Reading a minibinder interface on a PilT domain protein

The target is a PilT protein domain protein from Thiocapsa marina, and the sequence may cover just one domain of it. The site is a mostly helical surface, with hydrophobic side chains bordered by polar and charged groups.

Target sequence: MKLAYVDACAWITMVEGLDRYQPKVRRALKGLALNNWVFCTSDAVRLEVLIGPLRRKQAPLATAYRAILETNSLLKTPKSIFADALSIAEAERLKAMDAVHIAIAHHYGCGRFVTTDPHFKSLSLLTPLWIDLANTNVSEGPIDEAVGADDAASRSGNPNSSDPG

Starting binder, 78 residues: DEDIEKEIEEIKPKLNMLLLEAFDYVKKIYKREERGDDDDEEEIEEIIEKLKKLIKKVKKKRKRIRKKIKEFREKEDD

Co-folded model of the target and the binder:
């Protein structure tokens, strides 16, 4: 089964990102959907998606995210998650939560890791699908033909790190 | 059985497209909450109800896929 782990930043960008970024994320996900990939989430994704709306007291938004995330393929957190994440964080130079995402995706054999964060472009453990949101000069074909969709740095803590666009 | 496999492969993209449509509703909720207009509260509730109906369709298609996969595996075991 073709499993695509969709990082929290991709969901957040599609919903809460700038209007010019949302179509890029949607196009990438549509391409995966049309090629029979199954979208996967985890409790780590749920945590990162929900914490912002809850802190901002956006109860309707949090309710809507919960409803959708519960219907996606939710990957259970492995018992070895912290040991796996520690090794991955050291080897791939990832922050702790990023390493948790990669550890879960790797444990379940996800064939794609969908992200808007360029930090994941060079992963050796997984095949990233990096959505480049900031690059306006790169030719982007249809998602089915070109997997190099643009990415936004809108992960918690770094929404405008280099390409506010 | 090729017919079962074909039916499963036809349902998967429909399920995924329904999930993407559901996220379009979530975006509508976000945009109205960001404005903070009091009139948007009733509209947000209407969007939530449409989202819930769409989620039911997603759940039905997932159940149908699970049933088809189970039927396929049982035939292979014979």
């Amino acid at each position: 089964m073709k499993l695509a782990y969709v990082d929290a930043c991709a969901w957040i960008t599609m919903v809460e990102g700038l209007d010019r970024y949302q179509p890029k994320v949607r196009r990438a996900l549509k391409g995966l959907a049309l090629n029979n990939w199954v979208f996967c989430t985890s409790d780590a994704v749920r945590l990162e998606v929900l914490i912002g709306p809850l802190r901002r007291k956006q109860a309707p938004l949090a309710t809507a995210y919960r409803a959708i995330l519960e219907t996606n393929s939710l990957l259970k957190t492995p018992k070895s998650i912290f040991a796996d994440a520690l090794s991955i964080a050291e080897a791939e130079r990832l922050k702790a939560m990023d390493a948790v995402h990669i550890a879960i995706a790797h444990h379940y054999g996800c064939g794609r890791f969908v992200t808007t964060d360029p930090h994941f472009k060079s992963l050796s453990l997984l095949t990233p699908l990096w959505i480049d949101l900031a690059n306006t000069n790169v030719s982007e074909g249809p998602i089915d033909e070109a997997v190099g969709a643009d990415d936004a740095a809108s992960r918690s803590g770094n929404p405008n790190s280099s390409d506010p666009g | 059985d090729e017919d079962i496999e074909k039916e499963i492969e036809e349902i998967k993209p429909k399920l995924n497209m329904l999930l993407l449509e559901a996220f379009d509703y979530v975006k509508k909720i976000y945009k109205r909450e960001e404005r903070g207009d009091d009139d948007d509260e009733e509209e947000i509730e209407e969007i939530i109800e449409k989202l819930k109906k769409l989620i039911k369709k997603v759940k039905k298609k997932r159940k149908r896929i699970r049933k088809k996969i189970k039927e396929f595996r049982e035939k292979e075991d014979d």

All the structures here are computed, and every verdict rests on a prediction about the interface rather than on a measured affinity.

The binder uses two helices. Helix 1 runs from target N36, across target W11, M14, V15 and I68, to target P60 and L61. Helix 2 lies along target P60, A64 and T71. Each round makes one or more substitutions in the incumbent, meaning the best design so far, and is judged against it. Residues belong to the binder unless marked as the target's.

Round 1 is A22K, in helix 1, where the alanine rests against target I68. Here the substitution sharply lowers predicted binding. The variant has no reliable bound structure to inspect, but a long, charged lysine probably fits badly beside that hydrophobic side chain. The starting design remains the incumbent.

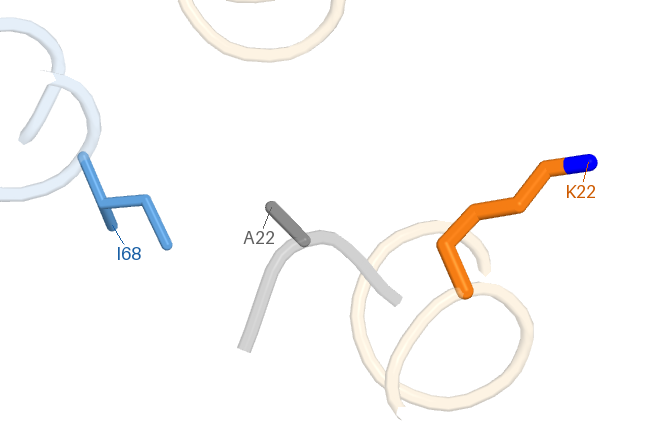
A22K is overlaid on the earlier pose near target I68, with the old side chain gray, the new one orange and the target blue. Here and below, any dashes link polar atoms that lie close in one sampled model; the text follows the consensus of the predictions, so the two can differ.

Round 2 is E21L, at a helix 1 glutamate that only grazes target R26. Once leucine is in place, the binder is predicted to bind more loosely. L21 finds no lasting partner, and F23 loses contact with target V15. The contacts explain little, though a negative charge near the target's arginine may help at a distance. E21 stays.

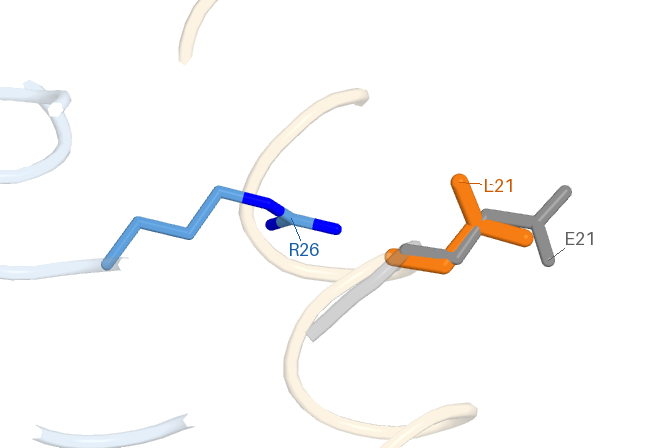
E21L is shown beside target R26.

Round 3 is E33P. This helix 1 glutamate lies against target Q58, P60 and L61, and hydrogen bonds to the backbone of that leucine. The predicted effect on the binder's hold: looser. Proline keeps no stable contact, and the rest of the helix shifts, gaining contacts with target A33, N36 and T71 while losing others with target K30 and F39. Proline probably distorts the helix as well as removing the hydrogen bond, so E33 is kept.

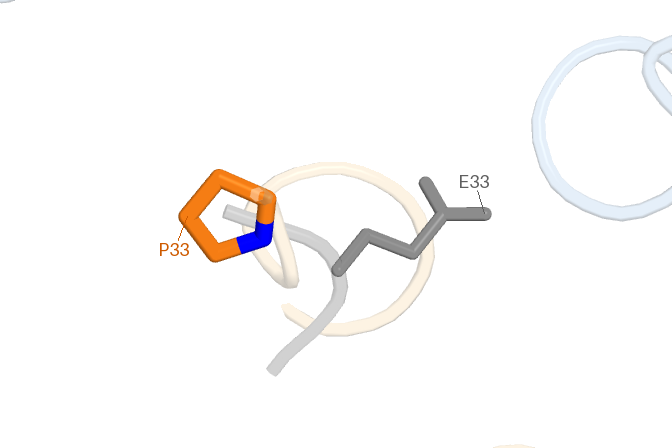
E33P is shown with the old binder overlaid on the new pose and no target residue near enough to draw.

Round 4 is L51A, at a helix 2 leucine that touches target A64. When it comes to this substitution, predicted binding gets worse. Alanine makes no consistent contact, and K27 comes away from target V15. The leucine's length is probably needed to reach the target from helix 2, and it stays.

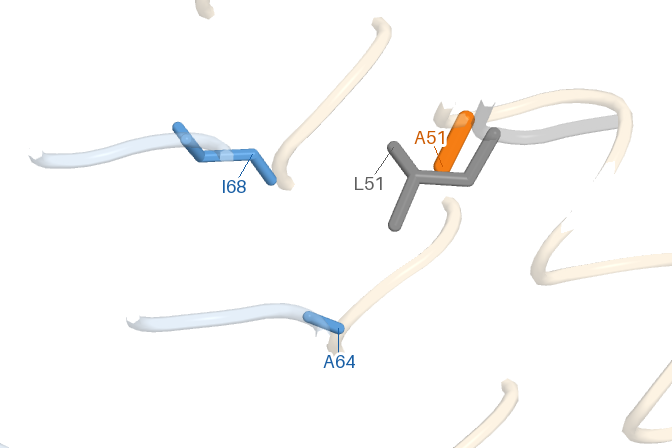
L51A is shown with target A64 and I68.

Round 5 is R62Y. The arginine, in helix 2, leans on target T71 and hydrogen bonds to its backbone. Here the substitution keeps predicted binding about steady. Tyrosine settles against target N72 instead, so one modest contact may be standing in for another. The incumbent is unchanged.

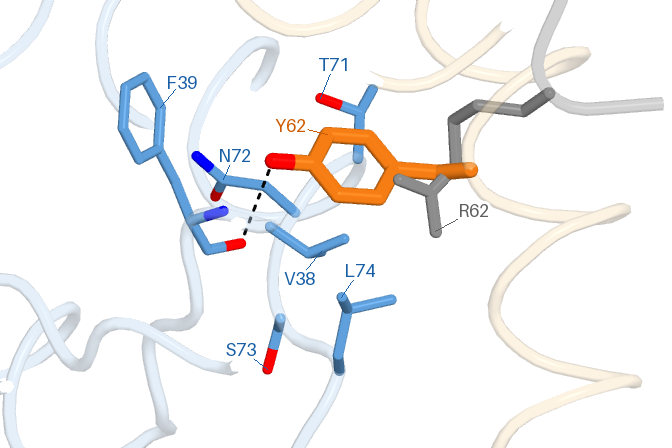
R62Y is shown among target V38, F39, T71 and N72.

Round 6 is V26I+E33R+K59Q. V26 nestles among target V15, A64, Y65 and I68, E33 meets target Q58, P60 and L61, and K59 in helix 2 touches target T71. With all three in place, the binder is expected to bind far more loosely. No dependable bound arrangement emerges. Crowding at 26 and charge reversal at 33 are both plausible causes, but they cannot be separated, and the set is dropped.

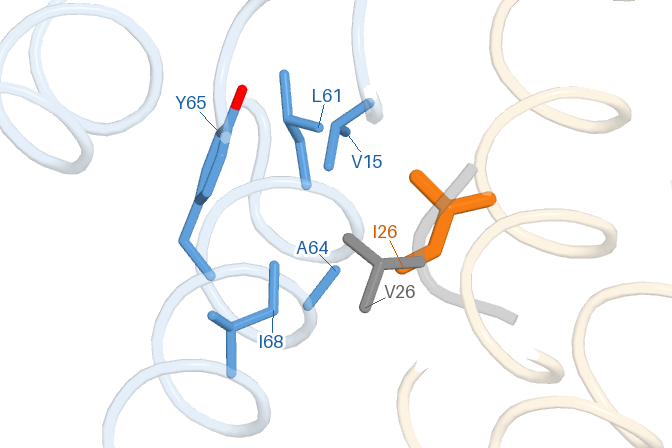
V26I is shown among target V15, L61, A64, Y65 and I68.

Round 7 is Y30H, at a helix 1 tyrosine covering target V15, E16 and L61. The modelled effect is a looser hold. Histidine retains target E16 and L61 but not target V15. Elsewhere, contacts form with target V38 and T71, while F23 loses target Y65 and K27 loses target V15. A smaller, more polar ring probably covers this patch less well. Y30 stays.

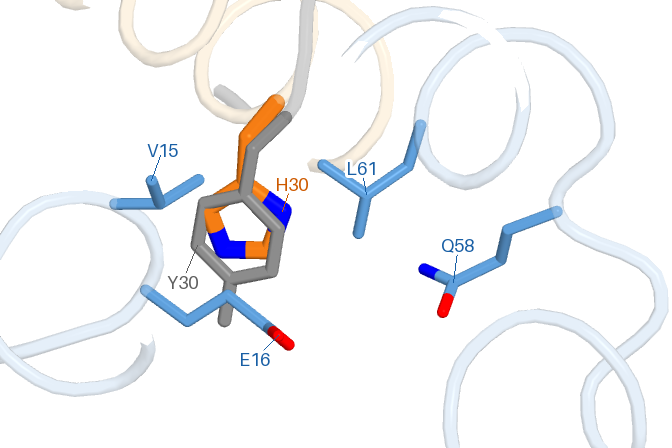
Y30H is shown with target V15, E16, Q58 and L61.

Round 8 is K31R, at a helix 1 lysine that forms a salt bridge with target D19. With this substitution, predicted binding stays about where it was. Arginine makes the same bridge, which suggests that either positive side chain will serve. The incumbent keeps K31.

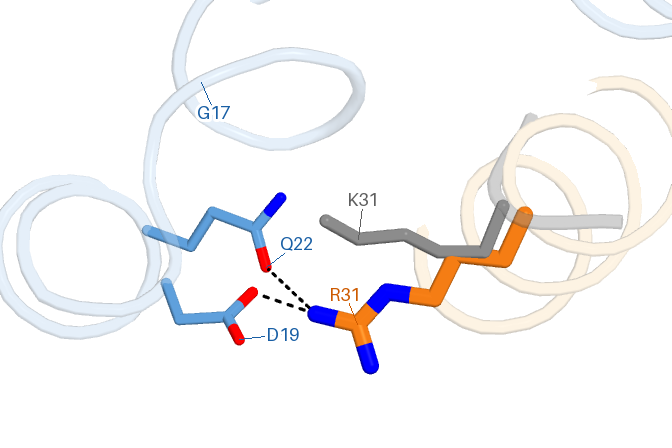
K31R is shown near target G17, D19 and Q22.

Round 9 is K27Y, where the helix 1 lysine lies across target V15 and Q22. Here the substitution lowers predicted binding. Tyrosine keeps both contacts and adds hydrogen bonds to target D19 and Q22, and V58 reaches target T71. However, L20 loses target F39 and F23 loses target Y65. The new bonds may not repay the loss of a positive charge near target D19. The variant is set aside.

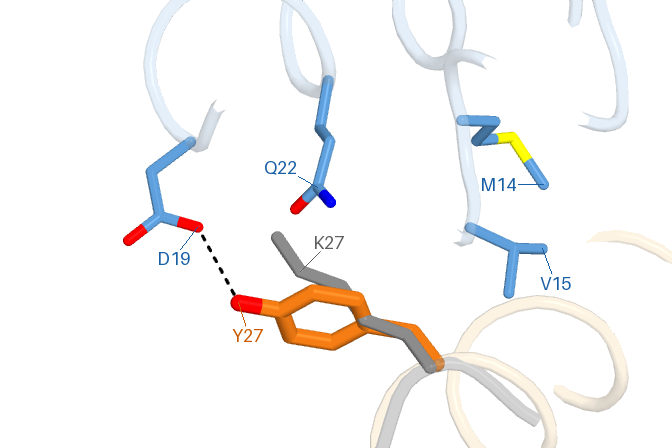
K27Y is shown with target M14, V15, D19 and Q22.

Round 10 is K59S, at the helix 2 lysine resting on target T71. Once serine is in place, the binder is predicted to bind much as before. S59 has no persistent contact, and K27 slips off target V15. The packing by K59 apparently contributes little, but with no gain the incumbent stands.

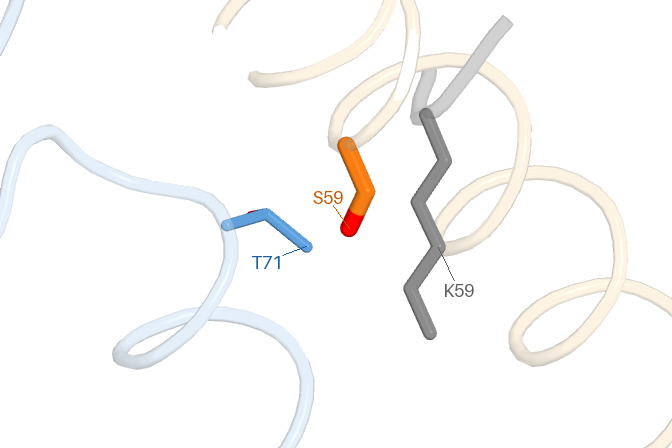
K59S is shown beside target T71.

Round 11 is Y30R, again at the ring over target V15, E16 and L61. The predicted effect on the hold: much looser. The variant cannot be placed on the target with confidence. A flexible, charged side chain is probably a poor substitute for a ring against valine and leucine, even with a glutamate nearby. Y30 is retained.

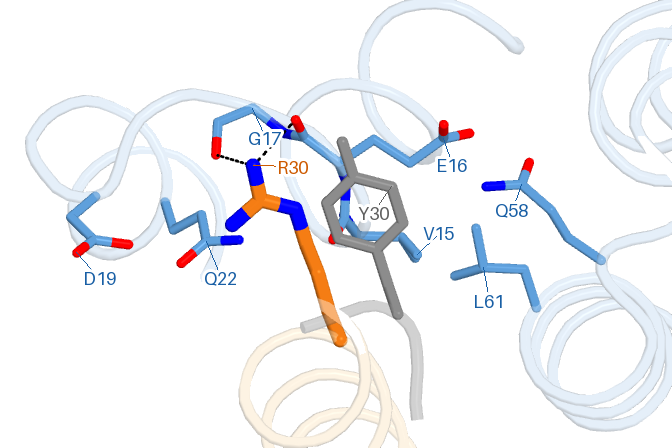
Y30R is shown amid target V15, E16, D19, Q58 and L61.

Round 12 is K27R, at the lysine lying on target V15 and Q22. When it comes to this substitution, predicted binding gets better. Arginine preserves that packing, hydrogen bonds to the backbone of target V15 and G17, and forms a salt bridge with target D19. Elsewhere, K12 meets target N36 and F23 loses target Y65. The likely advantage is the guanidinium group, which keeps the charge while donating hydrogen bonds in several directions. The K27R variant becomes the incumbent.

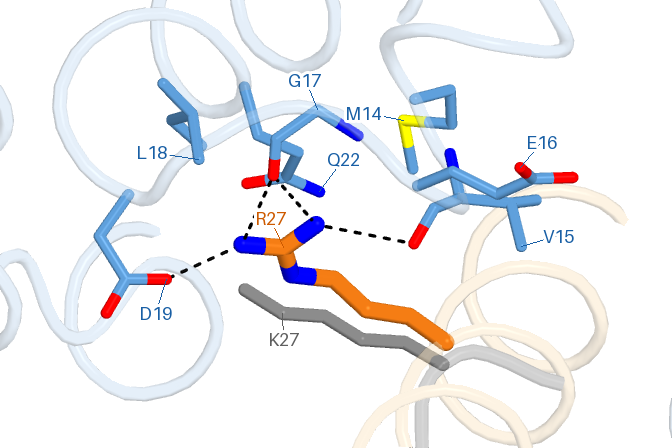
K27R is shown with target V15, G17, D19 and Q22.

Round 13 is L19F+L20M+R27K, all in helix 1. L19 only brushes target F39, I68, T71 and N72, L20 sits on target L29, K30 and F39, and R27 makes the network just described. Here the combination lowers predicted binding. F19 presses against target W11, F39, I68 and N72, and M20 against target R26, L29 and K30. K27 keeps the salt bridge and bonds to target Q22, but lacks the backbone hydrogen bonds. Round 12 makes that loss a reasonable suspect, though the other substitutions may contribute. None is kept.

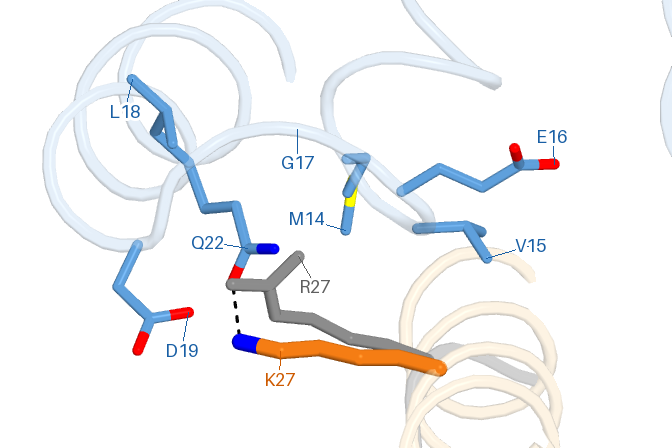
R27K is shown with target V15, G17, D19 and Q22.

Round 14 is K12Q, at a helix 1 lysine touching target N36. Once glutamine is in place, the binder is predicted to bind more tightly. Q12 touches the same asparagine, E9 goes from hydrogen bonding with it to simple packing, and L20 loses target F39. These contacts do not explain the gain. K12Q joins K27R in the incumbent.

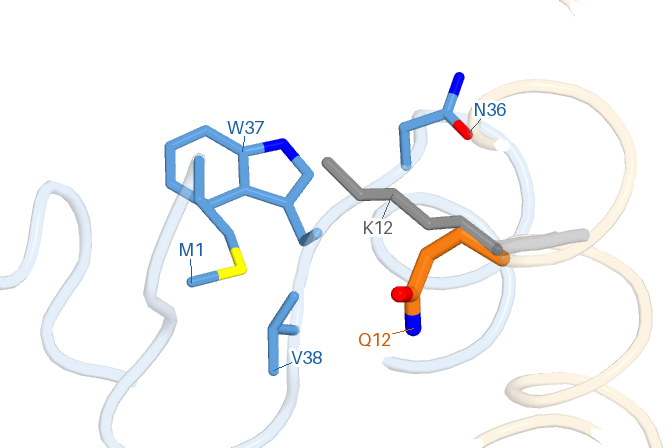
K12Q is shown near target M1, N36, W37 and V38.

Round 15 is R62Q, at the arginine that lies on target T71 and bonds to its backbone. The computed hold is neither clearly tighter nor looser. Glutamine gives up the packing but keeps the hydrogen bond. Together with round 5, this suggests that position 62 does not need a charge. The incumbent is unchanged.

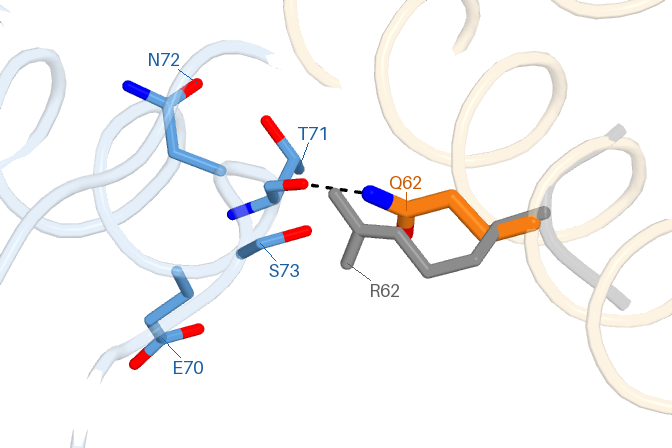
R62Q is shown with target E70, T71, N72 and S73.

Round 16 is Y30F. In the current incumbent, the tyrosine contacts target E16 and L61. With this substitution, predicted binding stays roughly where it was. Phenylalanine makes the same contacts, so the hydroxyl looks dispensable, and the comparison with histidine and arginine points to the hydrophobic ring as the useful part. Y30 stays.

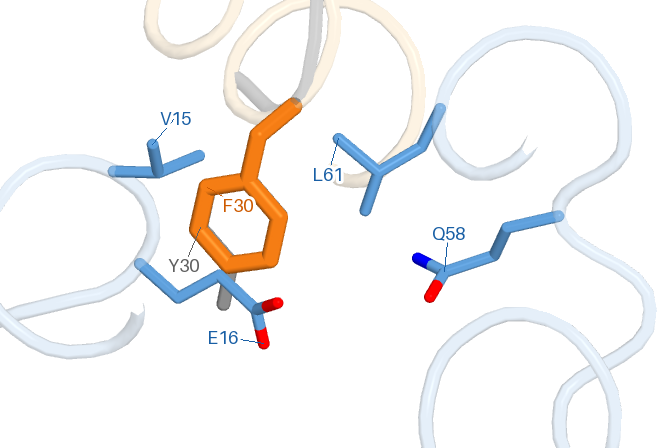
Y30F is shown with target V15, E16, Q58 and L61.

Round 17 is L19Q+F23T+R62Q. L19 skims target F39, I68, T71 and N72, F23 in helix 1 sits against target W11, M14, V15 and I68, and R62 bonds to the backbone of target T71. Here the combination raises predicted binding, and all three substitutions enter the incumbent.

Q19 now lies against target T71 and hydrogen bonds to both its side chain and its backbone. T23 still reaches target W11, M14 and I68, and Q62 keeps the backbone bond. Y30 regains target V15, while A22 leaves target I68 and E9 leaves target N36. Because R62Q alone changes little, the gain probably involves position 19, position 23 or both. The new hydrogen bonds are an appealing explanation, but no variant isolates them.

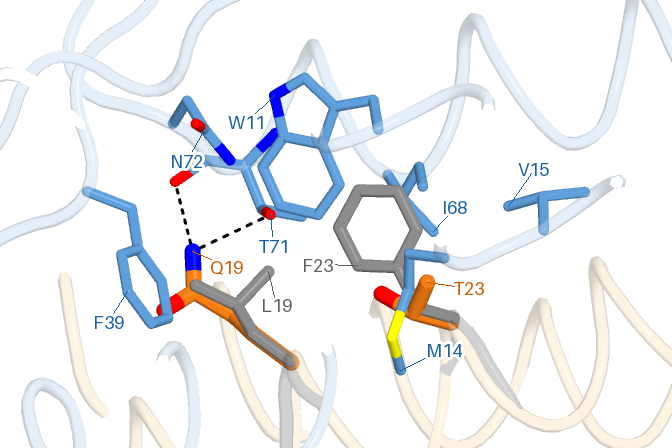
F23T and L19Q are shown among target W11, M14, V15, F39, I68 and T71.

Round 18 is P13M+V26F+I55M. In helix 1, P13 touches target N36 and V26 fits among target V15, A64 and I68. In helix 2, I55 covers target A67, I68 and T71. Once these are swapped, the binder is predicted to bind far more loosely. M13 moves to target L34, F26 exchanges target V15 for target A67, and M55 makes only glancing contacts. I29 also loses target P60 and L61, and K31 trades its salt bridge for a bond to the backbone of target G17. The bulky ring may wedge helix 1 out of position, although no single substitution can be blamed. The incumbent stands.

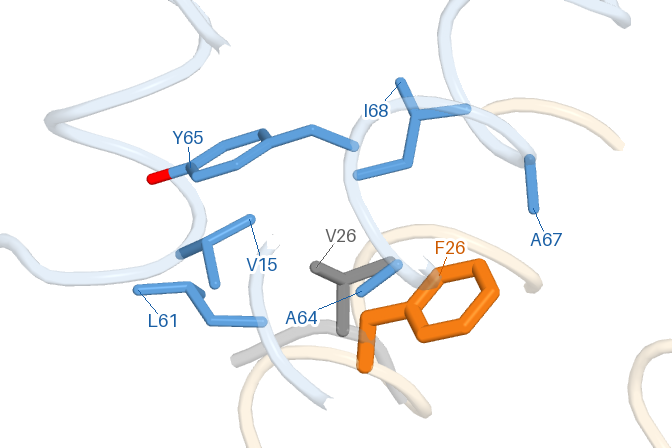
V26F is shown among target V15, A64, Y65, A67 and I68.

The best design overall is the one from round 17, carrying K12Q+L19Q+F23T+K27R+R62Q. It is predicted to bind far better than the start, and its interface is modelled with confidence.

Final sequence: DEDIEKEIEEIQPKLNMLQLEATDYVRKIYKREERGDDDDEEEIEEIIEKLKKLIKKVKKKQKRIRKKIKEFREKEDD

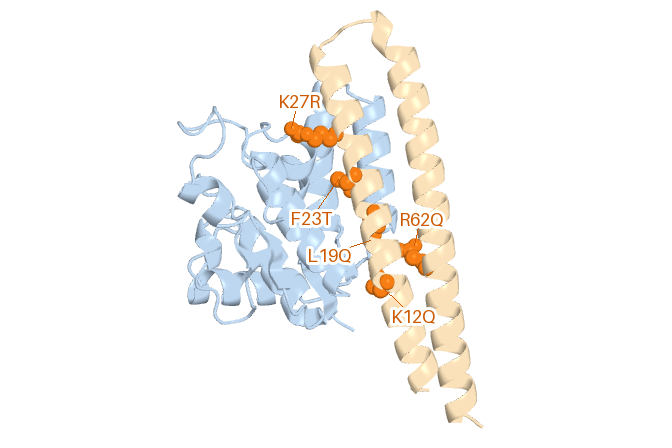
The final complex is shown with the target pale blue, the binder pale orange and the side chains that differ from the start as orange spheres.

For this target, the predictions favor a binder whose first helix carries most of the interface, with close packing flanked by well-placed polar groups. Position 27 does best with arginine, which reaches target D19 and the backbone of target V15 and G17. Position 30 wants tyrosine or phenylalanine against target E16 and L61, and position 31 takes lysine or arginine opposite target D19. Glutamine is favored at 12, for unclear reasons. Glutamine at 19, bonding to target T71, and threonine at 23, against target W11, M14 and I68, are supported only as part of a combination. On helix 2, leucine at 51 is preferred to alanine, while 59 and 62 tolerate the single substitutions tried.

The predictions disfavor lysine at 22, histidine or arginine at 30, tyrosine at 27, proline at 33 and leucine in place of E21. Valine is the cautious choice at 26, since both variants with a larger residue there fare far worse, though each carries other substitutions too.